Q: The target is methionine–tRNA ligase, the enzyme that attaches methionine to its tRNA, or possibly just one domain of it.

Its sequence is: MISLDDFLKIDLRVAEIKHAEPHPNADKLLILKIDAGDGMEGRQIVAGIRSAYQPEELVGKKIVIVNNLAPATLRGVESQGMLLAAKDGSQVVILTTEKDIKPGSKIQ

The starting minibinder, 93 residues long, is: GPNALDQEEMYEALEEALEELARERGLEDVKVDEPFIYTTPDQHLLTLEGYNVNGEFVERSTIILRSLSRRTQRRKAREFAERFLDELKKKRR

Computed backbone of the complex, before any changes:
């Protein structure tokens, strides 16, 4: 069980995928350029969703990210945040907003 | 730091361990997918996915601290791979 204070430490945000491409060295990874409404051009995350999504279908999708995760490296590529997805066995499905909302919107 | 495995080194250690264990124990009755490793300054998150002898999907994760010696990080990756394969090959009633 976690407290409300524990949950509030996690900065969840809406982001928009601006570009997606296969990871050069990992079969299950995509490299995503995202707009998280913070004015930073070229913000990048690496996500293990390649088995479920082709890069071209992702551009323009709104997604949910952990905005305040420490930077990570996945197969030599830096990731600045983490995309949230639902998993059921091998099935992976990204989370999106039910209605349109601007990138950077807080999720709580 | 100079004592930490970087992400690619950890990936190589995990892959080497899996290859070694595959030669020792065989993998014809199970499936092991490409590893997922998420590396931060402080730690590696290792995730293995596969299918057990009954065709059921299995996913396990572990954290290896980068503050540990390089030798210890490699040993823990191998131990994780071994535990995972043991679980995949475990027979049920």
């Amino acid at each position: 069980m976690i407290s409300l204070d524990d949950f509030l430490k996690i900065d969840l945000r809406v982001a928009e995928i601006k570009h997606a491409e296969p990871h050069p060295n990992a079969d299950k990874l995509l490299i995503l350029k995202i707009d998280a409404g913070d004015g930073m051009e070229g913000r990048q995350i690496v996500a293990g969703i390649r088995s479920a999504y082709q890069p071209e279908e992702l551009v323009g999708k709104k997604i949910v990210i952990v905005n305040n995760l420490a930077p990570a490296t996945l197969r030599g590529v830096e990731s600045q945040g983490m995309l949230l997805a639902a998993k059921d066995g091998s099935q992976v499905v990204i989370l999106t907003t039910e209605k349109d909302i601007k990138p950077g919107s807080k999720i709580q | 730091g100079p004592n930490a495995l970087d992400q690619e080194e950890m990936y190589e250690a995990l892959e080497e361990a899996l290859e070694e264990l595959a030669r020792e124990r065989g993998l014809e009755d199970v499936k092991v997918d490409e590893p997922f490793i998420y590396t931060t300054p402080d730690q590696h998150l290792l995730t293995l996915e596969g299918y057990n002898v009954n065709g059921e999907f299995v996913e396990r994760s572990t954290i290896i601290l980068r503050s540990l010696s390089r030798r210890t990080q490699r040993r823990k990756a191998r131990e994780f791979a071994e535990r995972f394969l043991d679980e995949l090959k475990k027979k049920r009633r």

What is the site like?

A: It combines strands and loops. The target's strands contribute the nonpolar Leu29, Ala72 and Leu74, the polar Thr73, and the basic Lys28 and Lys87. Its loops add Asp27, Arg75 and Met82, among others. Every structure and every effect on binding described here is computed, not measured.

Q: Each variant is compared with the parent, the best binder so far. Where does glutamine 7 to asparagine land relative to the starting design?

A: Above it in predicted binding, so it becomes the parent. The starting design has no reliably modelled position on the target. Now Asn7, in the binder's first helix, hydrogen-bonds to the backbone of the target's Thr73 and Arg75 and rests against Thr73 and Leu74. Asparagine carries the same amide as glutamine on a shorter arm, which plausibly suits this stretch of backbone.

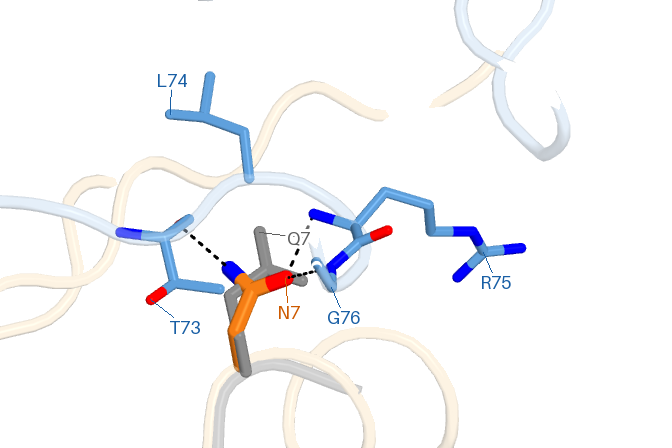
Glutamine 7 to asparagine beside the target's Thr73, Leu74, Arg75 and Gly76, with the old side chain gray, the new one orange and target residues blue. The close-ups each come from a single predicted structure, whose polar contacts are dashed; some don't hold up in repeat predictions, and the text doesn't count them.

Q: Does tyrosine 11 to phenylalanine weaken or strengthen the association?

A: It strengthens it in the prediction and is carried forward. Either ring, in the first helix, lies against the target's Arg75, so the hydroxyl seems dispensable. The differences lie elsewhere: the binder's Glu8 and Glu34 form salt bridges with Arg75 while Glu15 loses its own, and the binder's Tyr38 meets the target's Met82. That rearrangement may account for the gain.

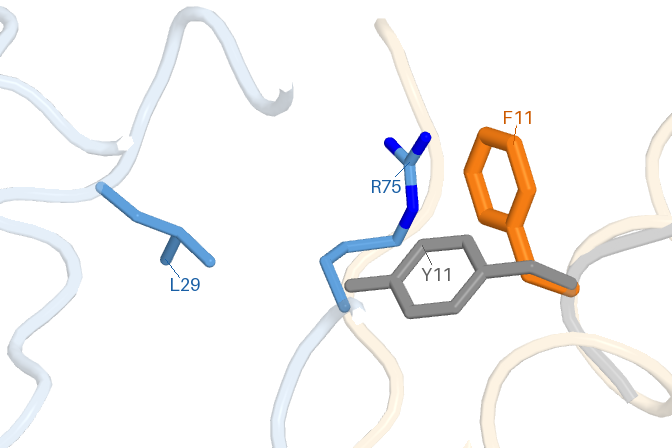
Tyrosine 11 to phenylalanine, with the target's Leu29 and Arg75.

Q: Is isoleucine 37 to valine, together with leucine 88 to valine, expected to enhance or reduce affinity?

A: It is expected to enhance it, and both mutations stay. Residue 37, in the binder's first strand, only grazes the target's Thr73 and Leu74 before and after. Residue 88, in the second helix, makes no lasting contact in either form. The contacts don't explain the gain, and neither mutation can be credited alone.

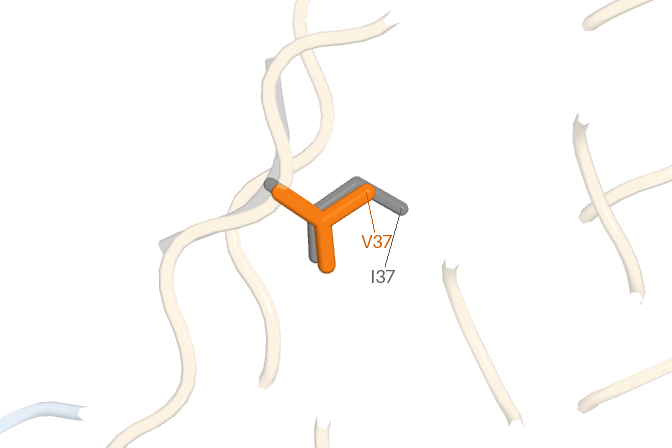
Isoleucine 37 to valine, with no target residue near enough to draw.

Q: Where does phenylalanine 36 to isoleucine, with valine 37 to alanine, land?

A: Above the parent in predicted binding, and it takes over. In the first strand, Phe36 lies against the target's Leu29 and Leu74, whereas Ile36 lies against Lys28 and Leu29. Ala37 remains at the fringe, and the binder's Tyr51 loses a hydrogen bond to the target's Ser90. A branched aliphatic side chain may fit well between the leucine and the lysine's hydrocarbon stem, though this pair alone can't show which mutation matters.

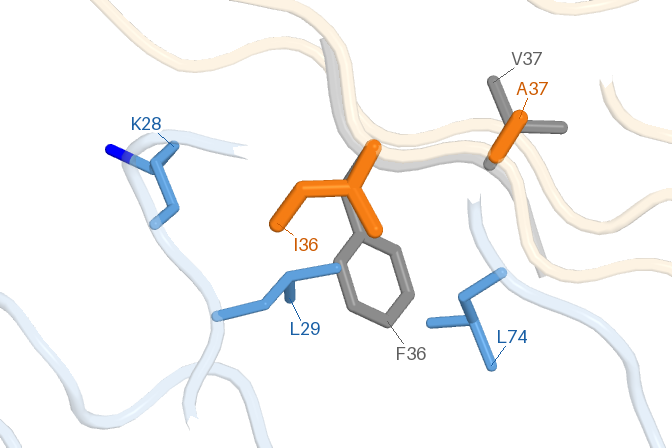
Phenylalanine 36 to isoleucine and valine 37 to alanine, with the target's Lys28, Leu29 and Leu74.

Q: Does returning asparagine 7 to glutamine weaken or strengthen the association?

A: It weakens it greatly in the prediction, so Asn7 stays. Gln7 still touches the target's Thr73 and Leu74 and bonds to the Arg75 backbone, but misses the hydrogen bond to Thr73. The binder's Glu8 also loses its hold on Arg75, and Glu34 no longer nestles against the target's Asp27. The extra methylene probably misplaces the amide and unsettles the nearby contacts.

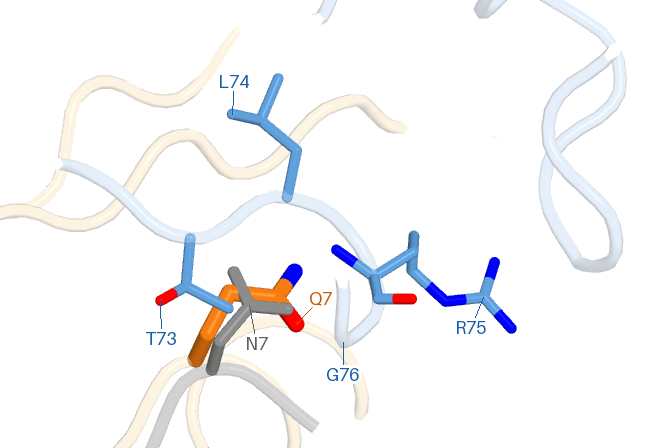
Asparagine 7 to glutamine, with the target's Thr73, Leu74, Arg75 and Gly76.

Q: Should asparagine 7 to lysine, with phenylalanine 11 to tyrosine, enhance or reduce affinity?

A: It is expected to reduce it sharply, and the parent stands. The variant has no dependable placement on the target, so there are no new contacts to read. Lysine lacks the amide that bonds to the target's backbone and would bring positive charge near Arg75. Tyrosine also undoes an earlier gain, so either could contribute.

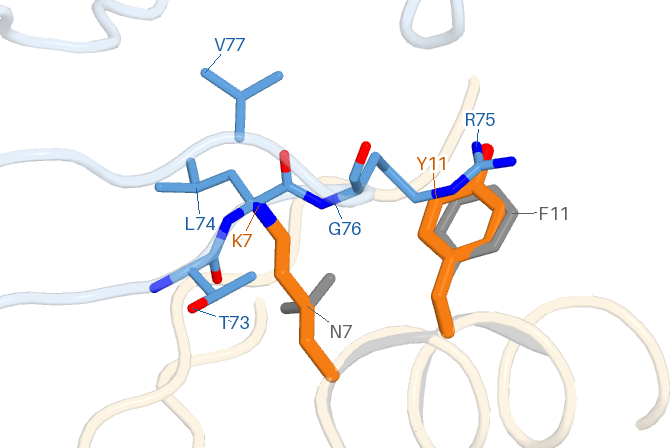
Asparagine 7 to lysine and phenylalanine 11 to tyrosine, laid onto the parent's pose, with the target's Thr73 through Val77.

Q: Where does glutamate 34 to lysine, with threonine 40 to valine, land?

A: Far below the parent in predicted binding, so both are dropped. Glu34, in a binder loop, forms a salt bridge with the target's Arg75 and hydrogen-bonds to the Asp27 backbone, despite sitting near that residue's negative charge. Lys34 merely brushes the target's Asp27 and Lys28, and the binder's Ile36 loses contact with Leu29. Residue 40, in the first strand, meets the target's Ala72 either way. The charge reversal is the likelier cause, but it isn't isolated.

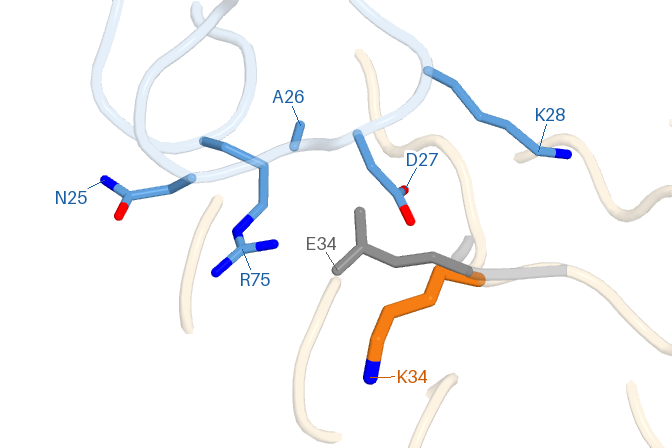
Glutamate 34 to lysine, with the target's Asn25, Ala26, Asp27, Lys28 and Arg75.

Q: Does alanine 37 to valine weaken or strengthen the association?

A: It does neither in the prediction, and the parent keeps Ala37. Both side chains only skim the target's Thr73 and Leu74. Since restoring valine makes little difference, the earlier gain from changing residues 36 and 37 together probably comes from Ile36.

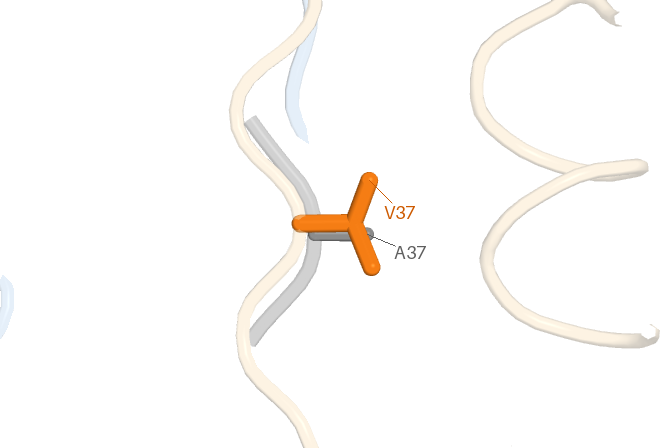
Alanine 37 to valine, with no target residue close enough to show.

Q: Is glutamate 8 to histidine expected to enhance or reduce affinity?

A: It is expected to reduce it greatly, and is set aside. Glu8, in the first helix, lies along the target's Arg75 and forms a salt bridge with it. His8 keeps no stable contact. A mostly neutral ring apparently can't replace a carboxylate facing arginine.

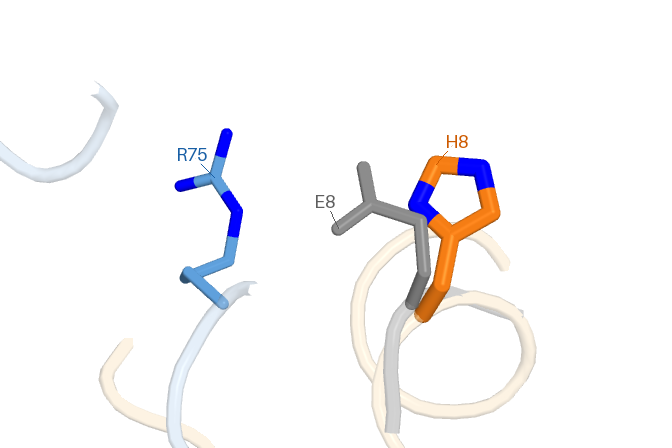
Glutamate 8 to histidine, with the target's Arg75.

Q: Where does phenylalanine 11 to tryptophan land?

A: On par with the parent in predicted binding, so Phe11 remains. The larger ring keeps the contact with the target's Arg75 and also reaches Ala26 and Leu74. The binder's Glu15 regains its salt bridge to Arg75, but Glu8 no longer lies snugly against that arginine. These changes may offset each other: touching more of the target isn't automatically an improvement.

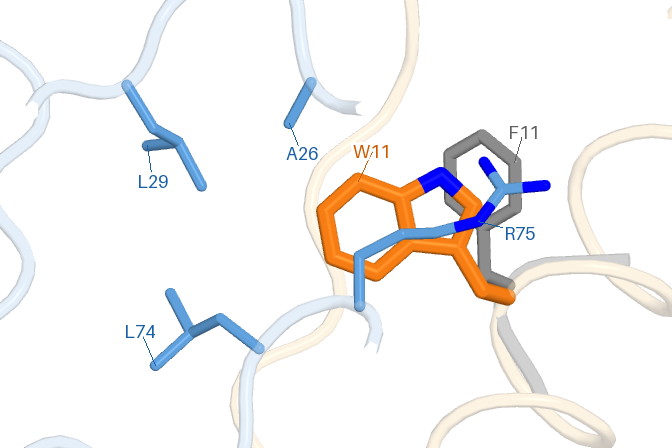
Phenylalanine 11 to tryptophan, with the target's Ala26, Leu29, Leu74 and Arg75.

Q: Does aspartate 33 to glutamate, with glutamate 34 to histidine, weaken or strengthen the association?

A: It weakens it greatly in the prediction, and neither is kept. The loop residue Asp33 touches the target's Lys28 and forms a salt bridge with it, while Glu33, despite the same charge, holds no lasting contact. His34 hydrogen-bonds to the target's Asp27 and meets Lys28, but the bridge to Arg75 is gone. Losing the loop's charge pairing is a plausible cause, though the mutations' shares are unknown.

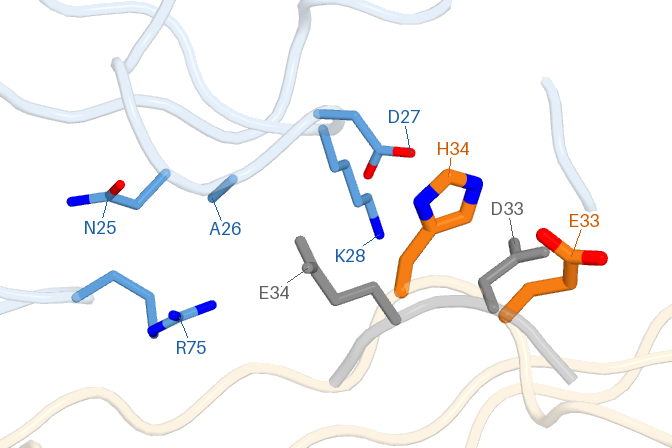
Aspartate 33 to glutamate and glutamate 34 to histidine, with the target's Asn25 through Lys28 and Arg75.

Q: Would glutamate 8 to aspartate, with threonine 39 to phenylalanine, enhance or reduce affinity?

A: It is expected to reduce it sharply, leaving the parent in place. No trustworthy bound arrangement emerges. In the parent, Glu8 pairs with the target's Arg75, and Thr39, in the first strand, makes a backbone-to-backbone hydrogen bond with the target's Thr73. Aspartate may be too short to reach, or a bulky ring may disturb the strand contact. This variant can't separate the two.

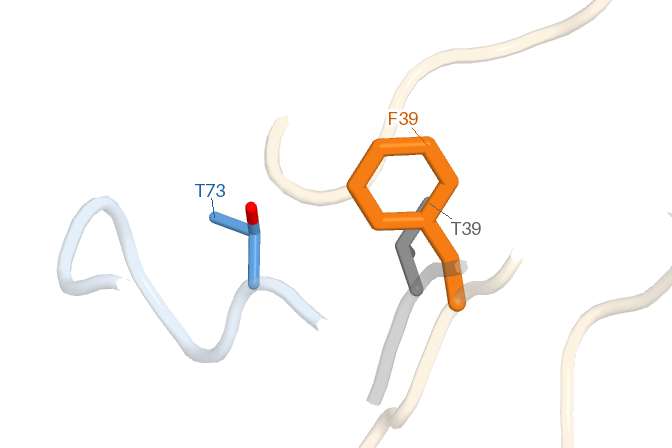
Threonine 39 to phenylalanine, with the target's Thr73.

Q: Where does glutamate 8 to alanine land?

A: Far below the parent in predicted binding, so it is discarded. Ala8 loses both the salt bridge and the close fit with the target's Arg75. Alanine suits helices and is too small to crowd anything, which suggests that the loss comes from removing what glutamate supplies.

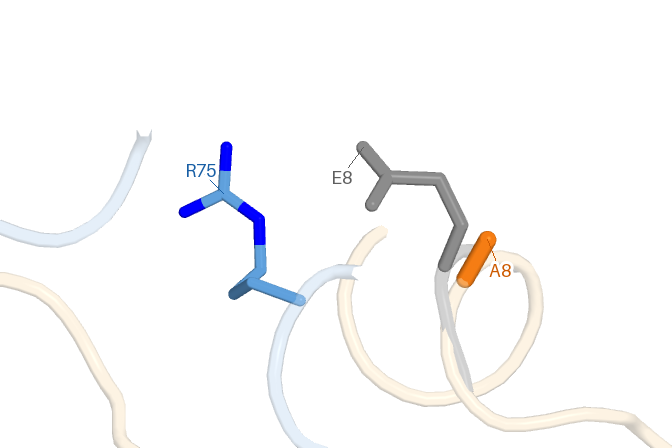
Glutamate 8 to alanine, with the target's Arg75.

Q: Does glutamate 34 to tyrosine weaken or strengthen the association?

A: It weakens it greatly in the prediction, and Glu34 stays. Tyr34 leans on the target's Lys28 but gives up the Arg75 salt bridge and the Asp27 backbone bond. The binder's Asp33 and Ile36 also lose their contacts with Lys28. This single mutation suggests that glutamate helps anchor the loop, and that the lysine and histidine replacements contribute to their variants' losses.

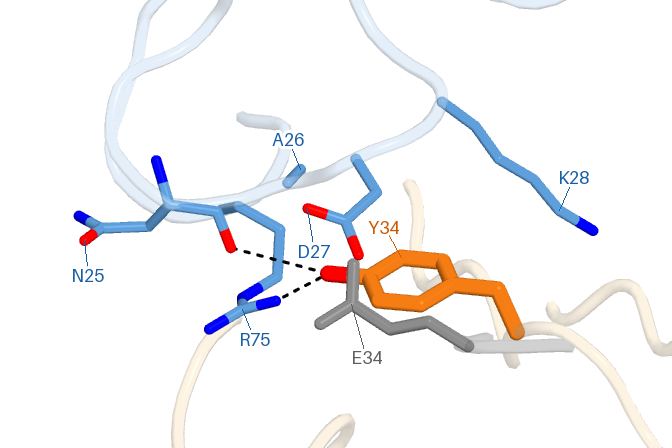
Glutamate 34 to tyrosine, with the target's Asn25 through Lys28 and Arg75.

Q: Is alanine 37 to valine, with glutamate 59 to leucine, expected to enhance or reduce affinity?

A: It is expected to reduce it greatly, so the parent is unchanged. Glu59, in the binder's third strand, forms a salt bridge with the target's Lys87, which uncharged Leu59 can't do. Val37 only grazes the target's Leu74, and the binder's Glu34 loses its close fit with Asp27. Because Val37 alone is neutral, losing Glu59 is the probable cause.

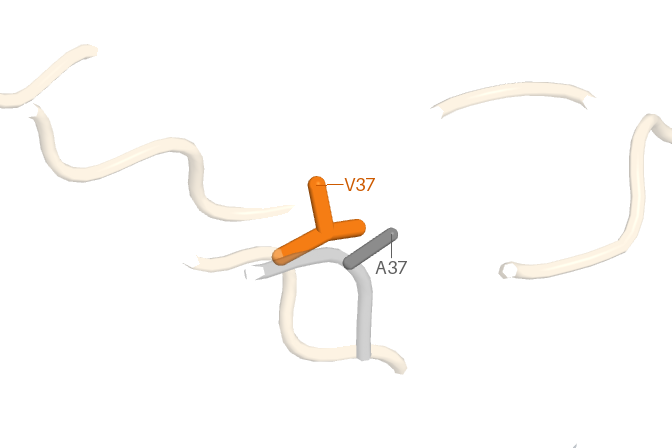
Alanine 37 to valine, with the parent laid onto the variant's pose and no target residue near enough to draw.

Q: Where does glutamate 8 to arginine land?

A: Far below the parent in predicted binding, and it isn't kept. Arg8 makes no persistent contact, and its charge would repel the target's Arg75. Histidine and alanine also fare badly here, so the missing carboxylate is the simplest shared explanation.

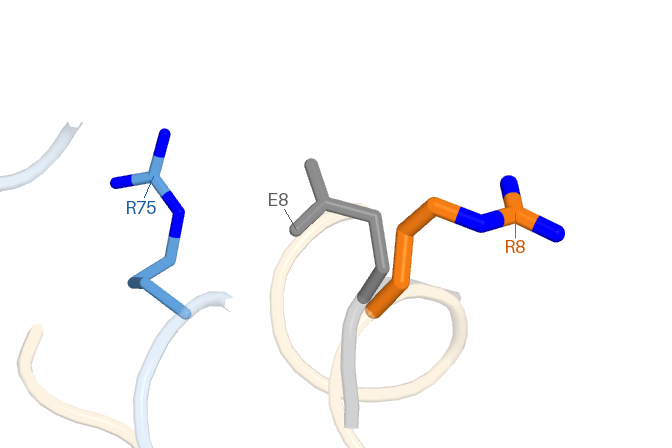
Glutamate 8 to arginine, with the target's Arg75.

Q: Which design is best overall?

A: The variant that introduces Ile36 and Ala37, and also carries Asn7, Phe11 and Val88. Its predicted binding is far better than the starting design's, and its interface is modelled with confidence.

Its sequence is: GPNALDNEEMFEALEEALEELARERGLEDVKVDEPIAYTTPDQHLLTLEGYNVNGEFVERSTIILRSLSRRTQRRKAREFAERFLDEVKKKRR

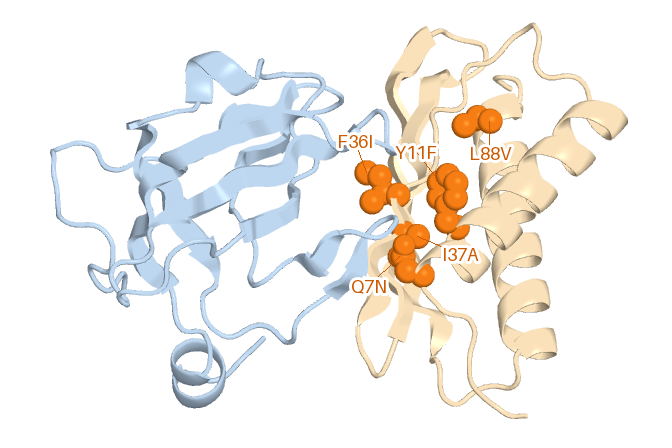
The final complex, with the target pale blue, the binder pale orange and side chains that differ from the start as orange spheres.

Q: What does this target want from a binder?

A: The predictions favor acidic side chains facing its basic ones: the binder's Glu8 and Glu34 for Arg75, Glu59 for Lys87, and Asp33 and Glu49 for Lys28. The evidence is firmest at positions 8 and 34, while Glu49 is untested.

They also favor a short amide at binder position 7 for the target's backbone, phenylalanine or tryptophan at 11 against Arg75, and isoleucine at 36 against Lys28 and Leu29. Position 37 accepts alanine or valine. The modelled interface further includes the binder's Thr39 bonding to the Thr73 backbone, Tyr38 against Ala72, Leu74 and Met82, Thr40 against Ala72, and Phe57 against Gly89 and Ser90, though none is tested alone.

They argue against lengthening residue 7, and against replacing the glutamates at 8, 34 or 59 with side chains that lack the negative charge.